Reshaping a nanobody against a fungal stress-response barrel protein

The target was a stress-response A/B barrel domain-containing protein from the Aspergillaceae, possibly just one domain of it.

Target sequence: MQVTHIVLLQFNPDVTPMERQNIANKIKALREECLWPETSKPYIVSIKGGADVSVEGLQNGISHAFVFVFENIEHRDYFVKSDPAHLLLLQGVKSSLAKVQVVDFVDGEVA

Starting nanobody: QVQLQESGGGLVQPGGSLRLSCAASGLTISLYHASWYRQAPGKERELVATTSSRSNVAQYADSVKGRFTISRDNAKNTVSLQMNSLKPEDTAVYYCNLHRARSGSLNEYWGQGTQVTVSS

A model of the two together, with the target as the first chain:
């Protein structure tokens, strides 16, 4: 069953718009850079994301969202725990982030 | 029994070069993602370079891009890190890491490390 992985983030105030765009580009590039160990091929189904454009005032400081889709839990676990492209990105950007929230779900699994 | 043995560390002057090697026994290195990590005293271990299994797709930490090159030699069952234009901040113990994701488990192995010291 596919897993949806949602990352909500807020940049530190000193992170410029150009730097924010660069980081966003690096996050989206993970679609091609994250490779499955056995096949050396991309395994992330999709990555969508960008700056908040909500109008309700309920973003609670979150400025950007990124949504990843994985084919299964095994792929999501590898991405989170072991994927070196993902780990390199996190290592490089963690000092630029004021807040990170993550929620994962399987579509239709509510209870 | 799987073993990873790093070699090639040592003392070098700023601007110098070193080539680290990681020899693997008990596994076929071409089946594994290979990475080099480093840890300086009092700091967290950080990922330096990685290369995928079966391909030459390599990725690097920003701090070493353009100076370090990861490569593998499947015939010798080794992975190497060529380190050029070395700086004092590159001083650390360098570790080889191999991992392979299989259904239901992750196989991961670490070497014991080799010291690199960059000092005038």
């Amino acid at each position: 069953m596919q897993v949806t992985h949602i990352v909500l983030l807020q940049f530190n105030p000193d992170v410029t718009p150009m730097e924010r765009q660069n980081i966003a580009n690096k996050i989206k590039a993970l679609r091609e850079e994250c490779l499955w160990p056995e096949t050396s091929k991309p395994y992330i189904v999709s990555i969508k994301g960008g700056a908040d454009v909500s109008v309700e005032g309920l973003q609670n400081g979150i400025s950007h969202a990124f949504v990843f889709v994985f084919e299964n839990i095994e792929h999501r676990d590898y991405f989170v725990k072991s994927d070196p492209a993902h780990l390199l990105l996190l290592q490089g950007v963690k000092s630029s982030l004021a807040k990170v929230q993550v929620v994962d779900f399987v579509d239709g699994e509510v209870a | 029994q799987v073993q990873l043995q790093e070699s090639g560390g040592g003392l070098v002057q700023p601007g110098g070069s070193l080539r680290l090697s990681c020899a693997a026994s008990g596994l076929t290195i071409s089946l594994y993602h290979a990475s080099w990590y480093r840890q300086a005293p009092g700091k967290e271990r950080e990922l330096v370079a990685t290369t995928s299994s079966r391909s030459n797709v390599a990725q690097y930490a920003d701090s070493v891009k353009g100076r370090f090159t990861i490569s593998r030699d499947n015939a010798k069952n080794t992975v190497s890190l060529q380190m050029n234009s070395l700086k004092p901040e590159d001083t650390a113990v360098y570790y080889c890491n191999l991992h392979r994701a299989r259904s239901g488990s992750l196989n991961e192995y670490w070497g014991q490390g080799t010291q690199v010291t960059v000092s005038s």

Residues are numbered sequentially along each chain, without an antibody numbering scheme. The site on the target combined a loop, from Leu35 to Ser40, with a mostly helical surface that included Tyr78, Pro84 and Leu88. All structures and binding outcomes were computed, and none was measured.

The first design was V57K+A101I+L106H. The binder's Val57 had rested on the target's Leu35, its Ala101 against Trp36, Pro37 and Tyr78, and its Leu106 against Tyr78 and Ser82. With these changes in place, the binder appeared in the prediction to fall far short of the start. No reliable pose emerged, and the blame could not be divided among the changes.

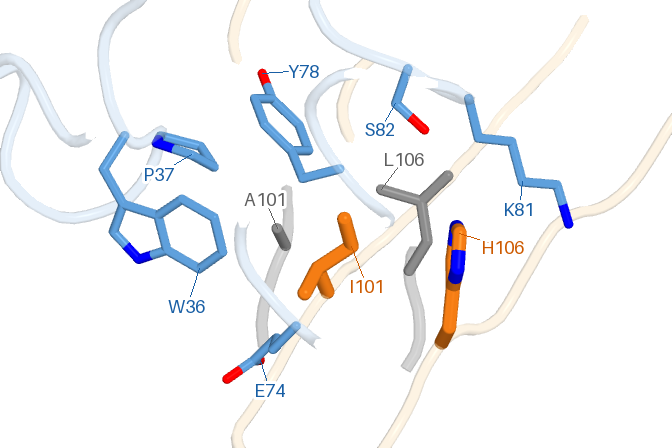
A101I and L106H near the target's Trp36, Pro37, Tyr78 and Ser82, with old side chains gray, new ones orange and target residues blue. Each close-up shows one of several predicted models, with close polar atoms joined by dashes; the text goes by what most predictions agree on, which may be fewer bonds.

Next came R54N+Q59I+H99Q. The binder's Arg54 and Gln59 had hydrogen-bonded to the target backbone at Glu38 and Glu33, with Gln59 also touching Ala85. Its His99 had bonded to Tyr78 and leaned on Tyr78 and Pro84. The predicted effect was weaker binding. Both backbone bonds disappeared: Asn54 only grazed the target's Ser40, and Ile59 lay against Glu33 and Leu88. Gln99 bonded to Tyr78 and the Ser82 backbone but lacked the ring's packing. Any of these losses might have mattered.

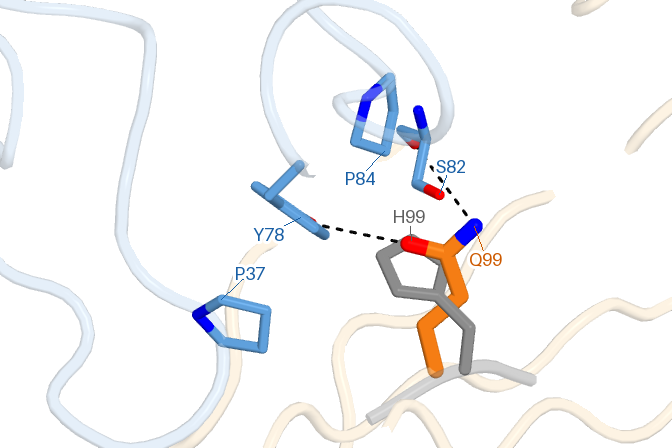
H99Q beside the target's Tyr78, Ser82 and Pro84.

V57I enlarged the CDR2 valine that rested on the target's Leu35. Predicted binding was essentially unaffected. Isoleucine made the same contact, so the extra carbon apparently added little, and valine stayed.

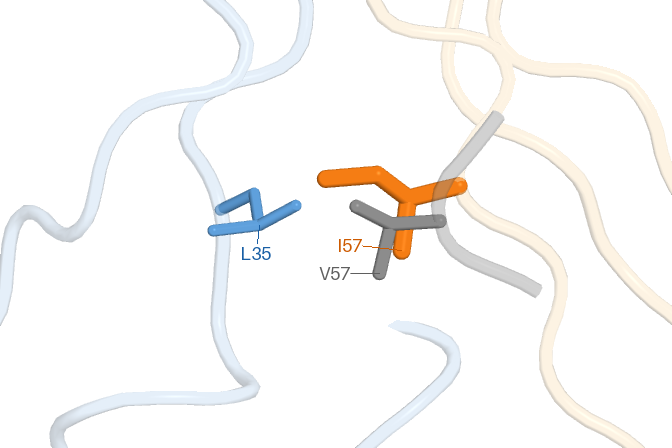
V57I beside the target's Leu35.

In L31T+H99Q+E108A, the binder gave up Leu31, which brushed the target's Pro37, His99, with its hold on Tyr78 and Pro84, and Glu108, which had no steady partner. Predicted binding went down sharply, and the complex had no dependable pose. His99 was the best connected of the three, which made its loss a suspect without proving it responsible.

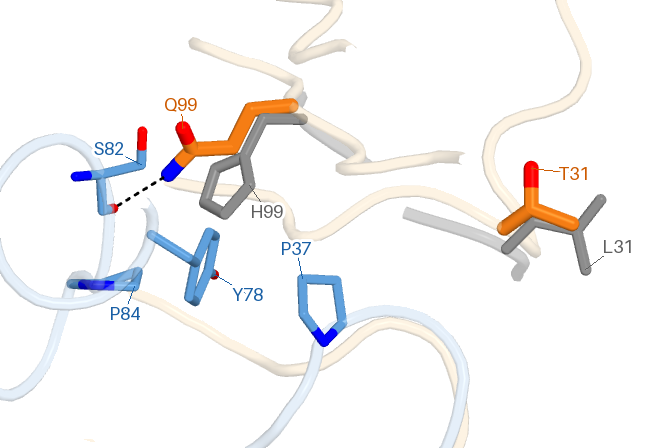
H99Q and L31T near the target's Pro37, Tyr78 and Pro84.

S35D replaced a CDR1 serine that only just reached the target's Pro84. Modelled binding afterwards was weaker. Aspartate made the same faint contact, so the contacts offered no explanation, though a charge beside a nonpolar ring may have been costly to shield from water.

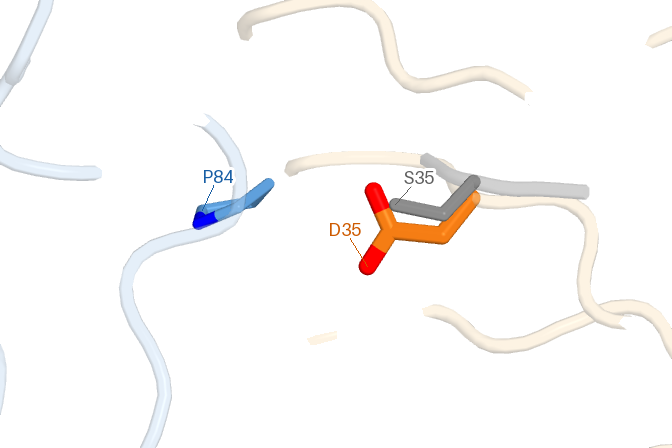
S35D beside the target's Pro84.

Then came L31F+H33Y+R100P. The binder's Leu31 had skimmed the target's Pro37, while His33 had lain against that proline and hydrogen-bonded to Tyr78 and the Leu35 backbone. Arg100 had formed a salt bridge with Glu38. In the model, this binder appeared to underperform the start by a wide margin, with no trustworthy pose. Bulkier rings, a lost charge pair or a stiffened CDR3 could each have contributed.

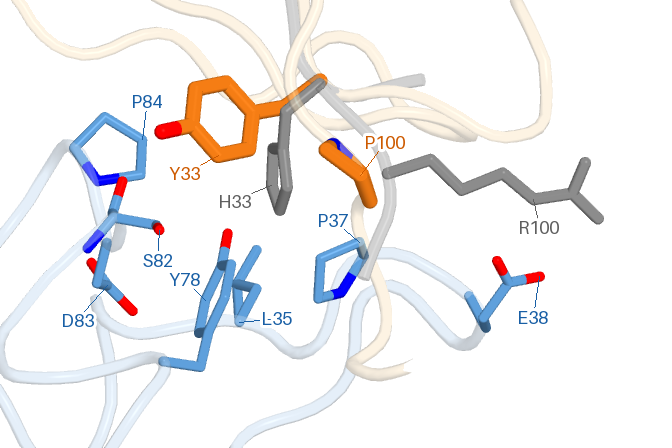
H33Y and R100P, overlaid on the starting pose, near the target's Leu35, Pro37, Glu38 and Tyr78.

R54K exchanged the arginine that bonded to the target's Glu38 backbone. The expected effect was that binding got neither stronger nor weaker. Lysine preserved that bond and added one from its own backbone to Ser40. A long, positive hydrogen-bond donor of either kind seemed to serve, and arginine was retained.

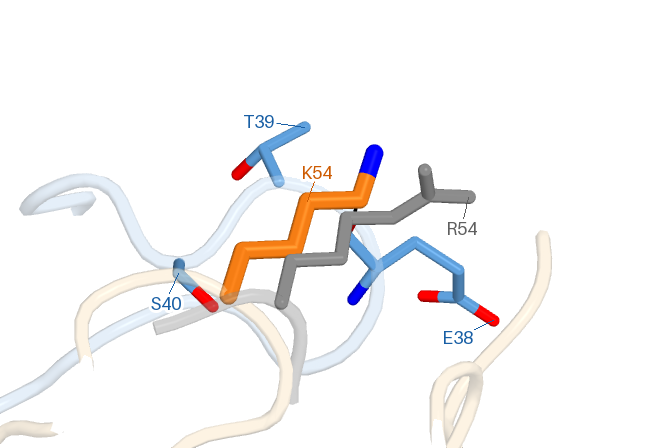
R54K beside the target's Glu38, Thr39 and Ser40.

The next design was S52A+S55F+L106I. The binder's two serines had lightly touched the target's Ser40, with Ser52 also near Leu35, and Leu106 had sat against Tyr78 and Ser82. Computed binding was left about unchanged. Ala52 remained marginal, Phe55 settled against Ser40, and Ile106 kept only Tyr78. Small gains and losses may have cancelled, and none of the changes was kept.

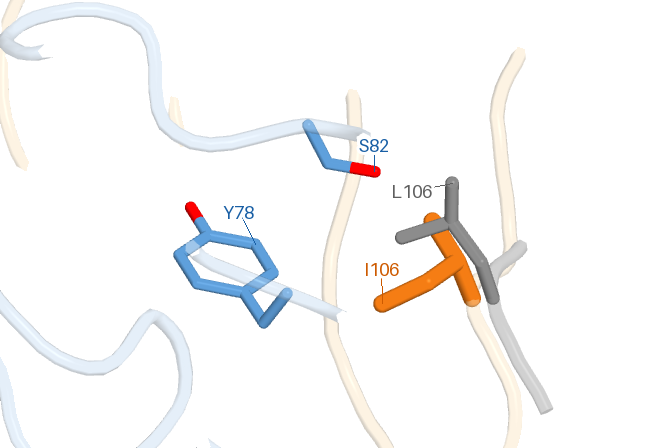
L106I beside the target's Tyr78 and Ser82.

H33D replaced only the histidine that engaged the target's Leu35, Pro37 and Tyr78. Predicted binding dropped steeply, and no convincing pose remained. Aspartate probably fitted badly because it brought negative charge to a largely nonpolar spot, close to a backbone carbonyl to which it could not donate a hydrogen bond.

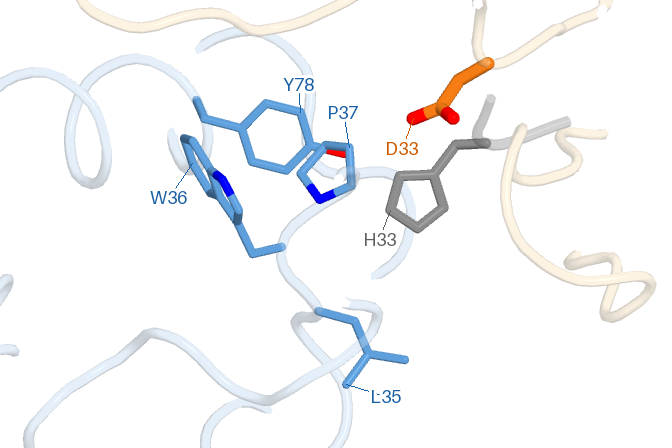
H33D near the target's Leu35, Pro37 and Tyr78.

S53P removed a CDR2 serine that hydrogen-bonded to the target's Ser40 and to the backbone of Pro37. Binding after this change was predicted to be weaker. Proline nestled against Pro37 and kept the backbone bond to Ser40, but the hydroxyl's bonds were gone, and the binder's Leu106 slipped off Tyr78. The new packing apparently did not repay those losses.

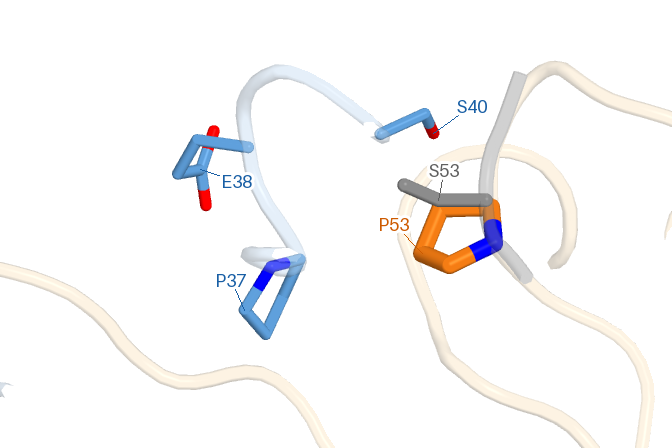
S53P beside the target's Pro37, Glu38 and Ser40.

L31F+S53D+R100Y altered binder residues facing that same target loop: Leu31 at the edge of Pro37, Ser53 bonded to Pro37 and Ser40, and Arg100 paired with Glu38. With these in place, the modelled binder appeared far inferior to the start, and its pose was uncertain. Removing a positive charge and adding a negative one near the target's Glu38 was a plausible cause, though not an isolated one.

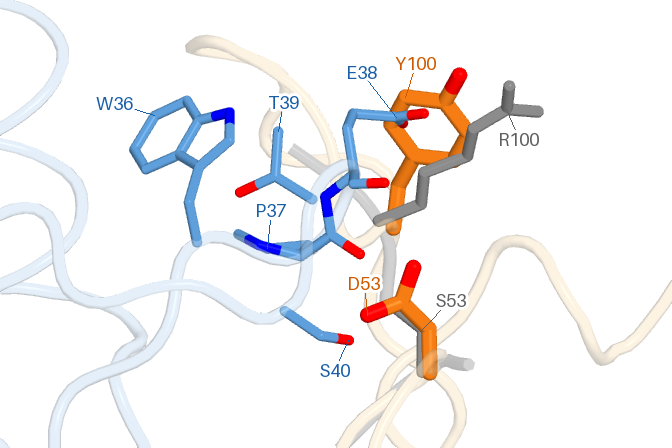
R100Y and S53D, overlaid on the starting pose, near the target's Pro37, Glu38 and Ser40.

T50R+S53E+S55N stayed within CDR2, where Thr50 had touched the target's Pro84, Ser53 had bonded to Pro37 and Ser40, and Ser55 had grazed Ser40. The computed effect was much weaker binding, again without a credible pose. Arginine may have crowded Pro84, or glutamate may have been repelled by the target's Glu38. The starting nanobody remained the best design so far.

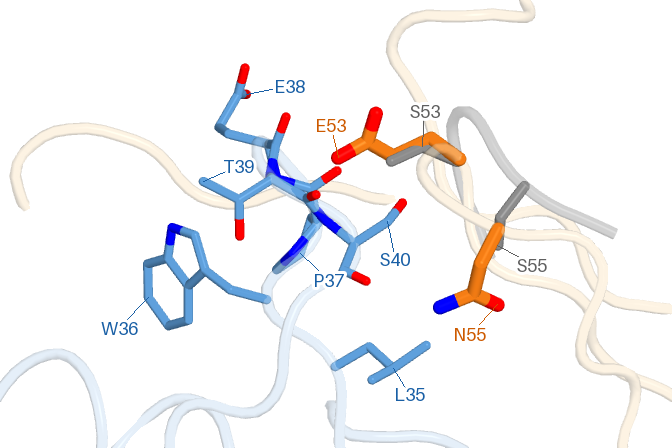
S53E and S55N, overlaid on the starting pose, near the target's Pro37, Glu38 and Ser40.

S53P+N56G+A101I replaced the binder's hydrogen-bonding Ser53, its Asn56, which had no lasting contact, and its Ala101, which faced the target's Trp36, Pro37 and Tyr78. Predicted binding was enhanced, and all three changes were carried forward. Ile101 kept alanine's partners and reached Glu38 as well, while Pro53 only brushed Pro37 and Gly56 had no steady partner. Elsewhere, the binder's Ser103 gained a backbone bond to Glu38, and its Val57 left Leu35. Since S53P alone had fared worse than the start, fuller packing by isoleucine was an attractive explanation.

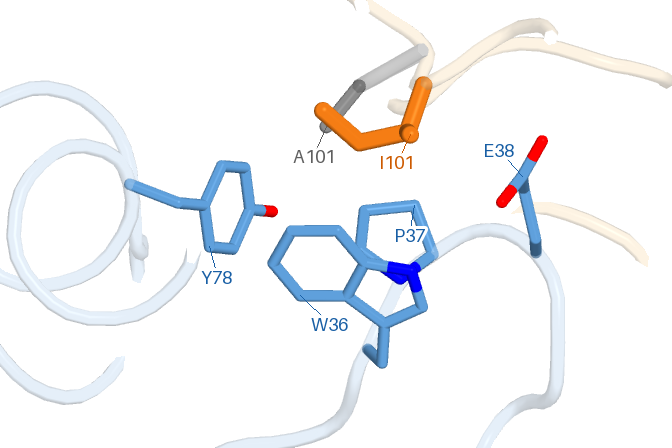
A101I among the target's Trp36, Pro37, Glu38 and Tyr78.

I101A, made on this new best design, reversed only the change facing the target's Trp36, Pro37, Glu38 and Tyr78. Computed binding went down a long way. Alanine still touched the three rings, but Glu38 lost its contacts with both this position and the binder's Ser103. That isolated isoleucine's value in this background, probably as a better filler of the hydrophobic space among the rings.

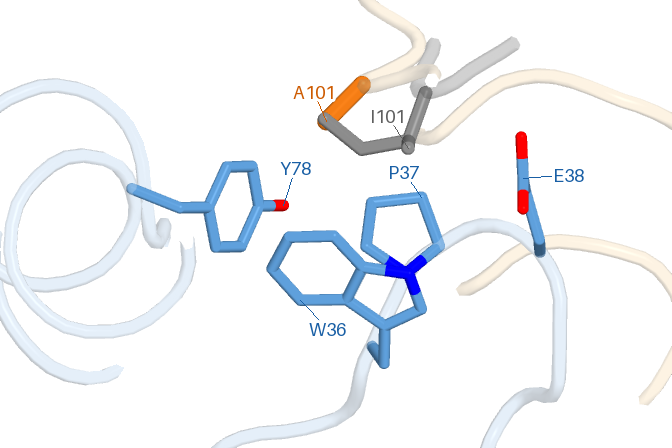
I101A among the target's Trp36, Pro37, Glu38 and Tyr78.

H33V replaced a histidine that, in the best design so far, had lost its hydrogen bonds and simply lay against the target's Pro37. Binding afterwards was predicted to be stronger, and valine was kept. It held the Pro37 contact, while the binder's Gln59 bonded to the Glu33 backbone and its Arg54 backbone to Ser40, although Ile101 and Ser103 let go of Glu38. A compact nonpolar group probably suited this spot better than a polar ring with nothing to bond to.

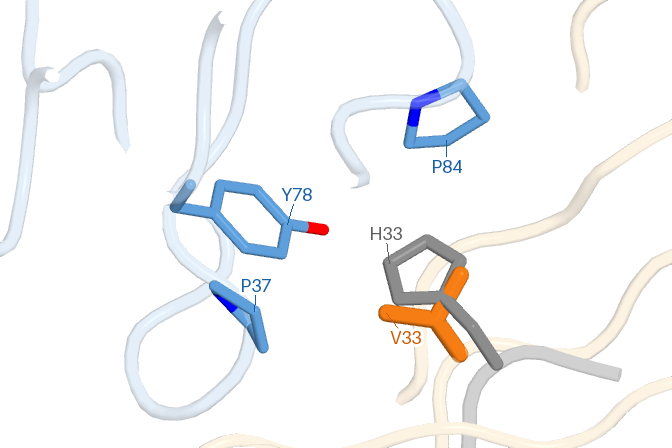
H33V near the target's Pro37, Tyr78 and Pro84.

V33H+V57S+I101A changed the binder's Val33 on the target's Pro37, its now disengaged Val57, and its Ile101 among Trp36, Pro37 and Tyr78. In the prediction, this binder appeared to trail the best design so far badly. His33 touched Pro37 and Pro84, Ser57 found no partner, and Ala101 still met the three rings, but the bonds to Glu33 and Ser40 vanished. The result agreed with the separate comparisons at positions 33 and 101, leaving the role of Ser57 unknown.

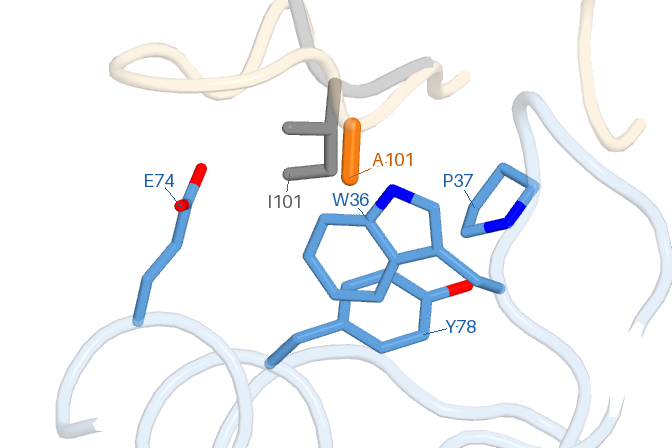
I101A near the target's Trp36, Pro37 and Tyr78.

S52Y replaced a CDR2 serine that scarcely reached the target's Leu35 and Ser40. The predicted effect was stronger binding, and this became the best design so far. Tyrosine lay against both Leu35 and Pro84, and the binder's His99 also settled onto Pro84. The backbone bond to Ser40 passed from Arg54 to Pro53. The large ring seemed to bridge the target's loop and helix across a gap that serine had left open.

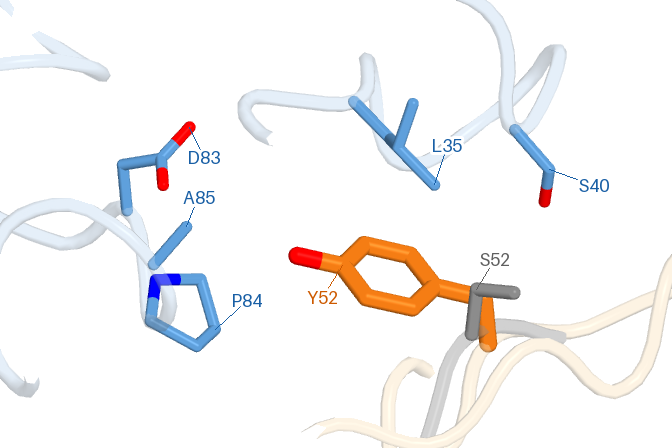
S52Y near the target's Leu35, Ser40 and Pro84.

Y52T put a small side chain in place of the ring spanning the target's Leu35 and Pro84. Modelled binding was diminished. Threonine merely skimmed Leu35 and Ser40, and the binder's Pro53, Val57 and Gln59 lost their respective holds on Ser40, Leu35 and Glu33. A hydroxyl alone was apparently not enough without the ring's reach, so tyrosine stayed.

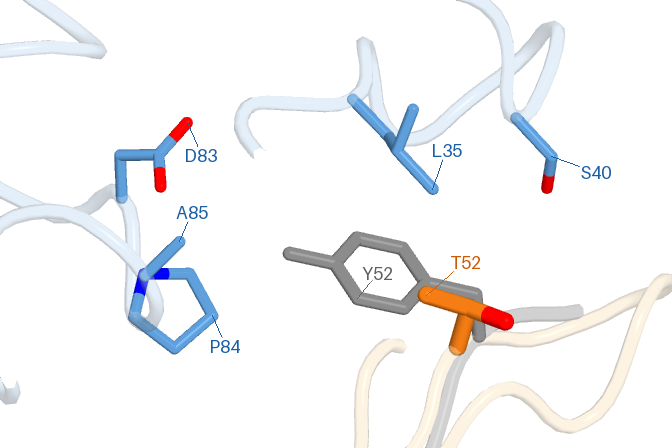
Y52T near the target's Leu35, Ser40 and Pro84.

The best design overall was H33V+S52Y+S53P+N56G+A101I. It had a confidently modelled interface and was predicted to bind far better than the start.

Final nanobody: QVQLQESGGGLVQPGGSLRLSCAASGLTISLYVASWYRQAPGKERELVATTYPRSGVAQYADSVKGRFTISRDNAKNTVSLQMNSLKPEDTAVYYCNLHRIRSGSLNEYWGQGTQVTVSS

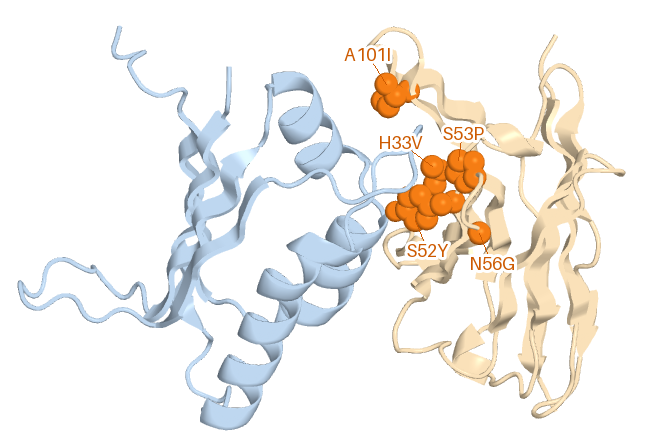
The final complex, with the target pale blue, the binder pale orange and the side chains that differ from the start as orange spheres.

What the predictions favored against this target was well-fitted nonpolar packing: isoleucine at binder position 101 among the target's Trp36, Pro37 and Tyr78, valine at 33 against Pro37 once isoleucine was present, and tyrosine at 52 across Leu35 and Pro84. Pro53 and Gly56 were carried along without any demonstrated benefit of their own.

Around that core, the favored design kept the binder's His99 on Tyr78 and Pro84, Leu47 and Thr50 on Pro84, and hydrogen-bond donors at 54 and 59 for the target backbone. The binder's Arg100, Asp62 and Glu44 paired with the target's Glu38, Lys26 and Lys94, although these pairs were never tested singly. Arginine or lysine served at 54, and valine or isoleucine at 57. The predictions argued against aspartate at 33 or 35, against shrinking the side chains at 52 or 101 and, less certainly, against acidic residues at 53 or losing the positive charge at 100.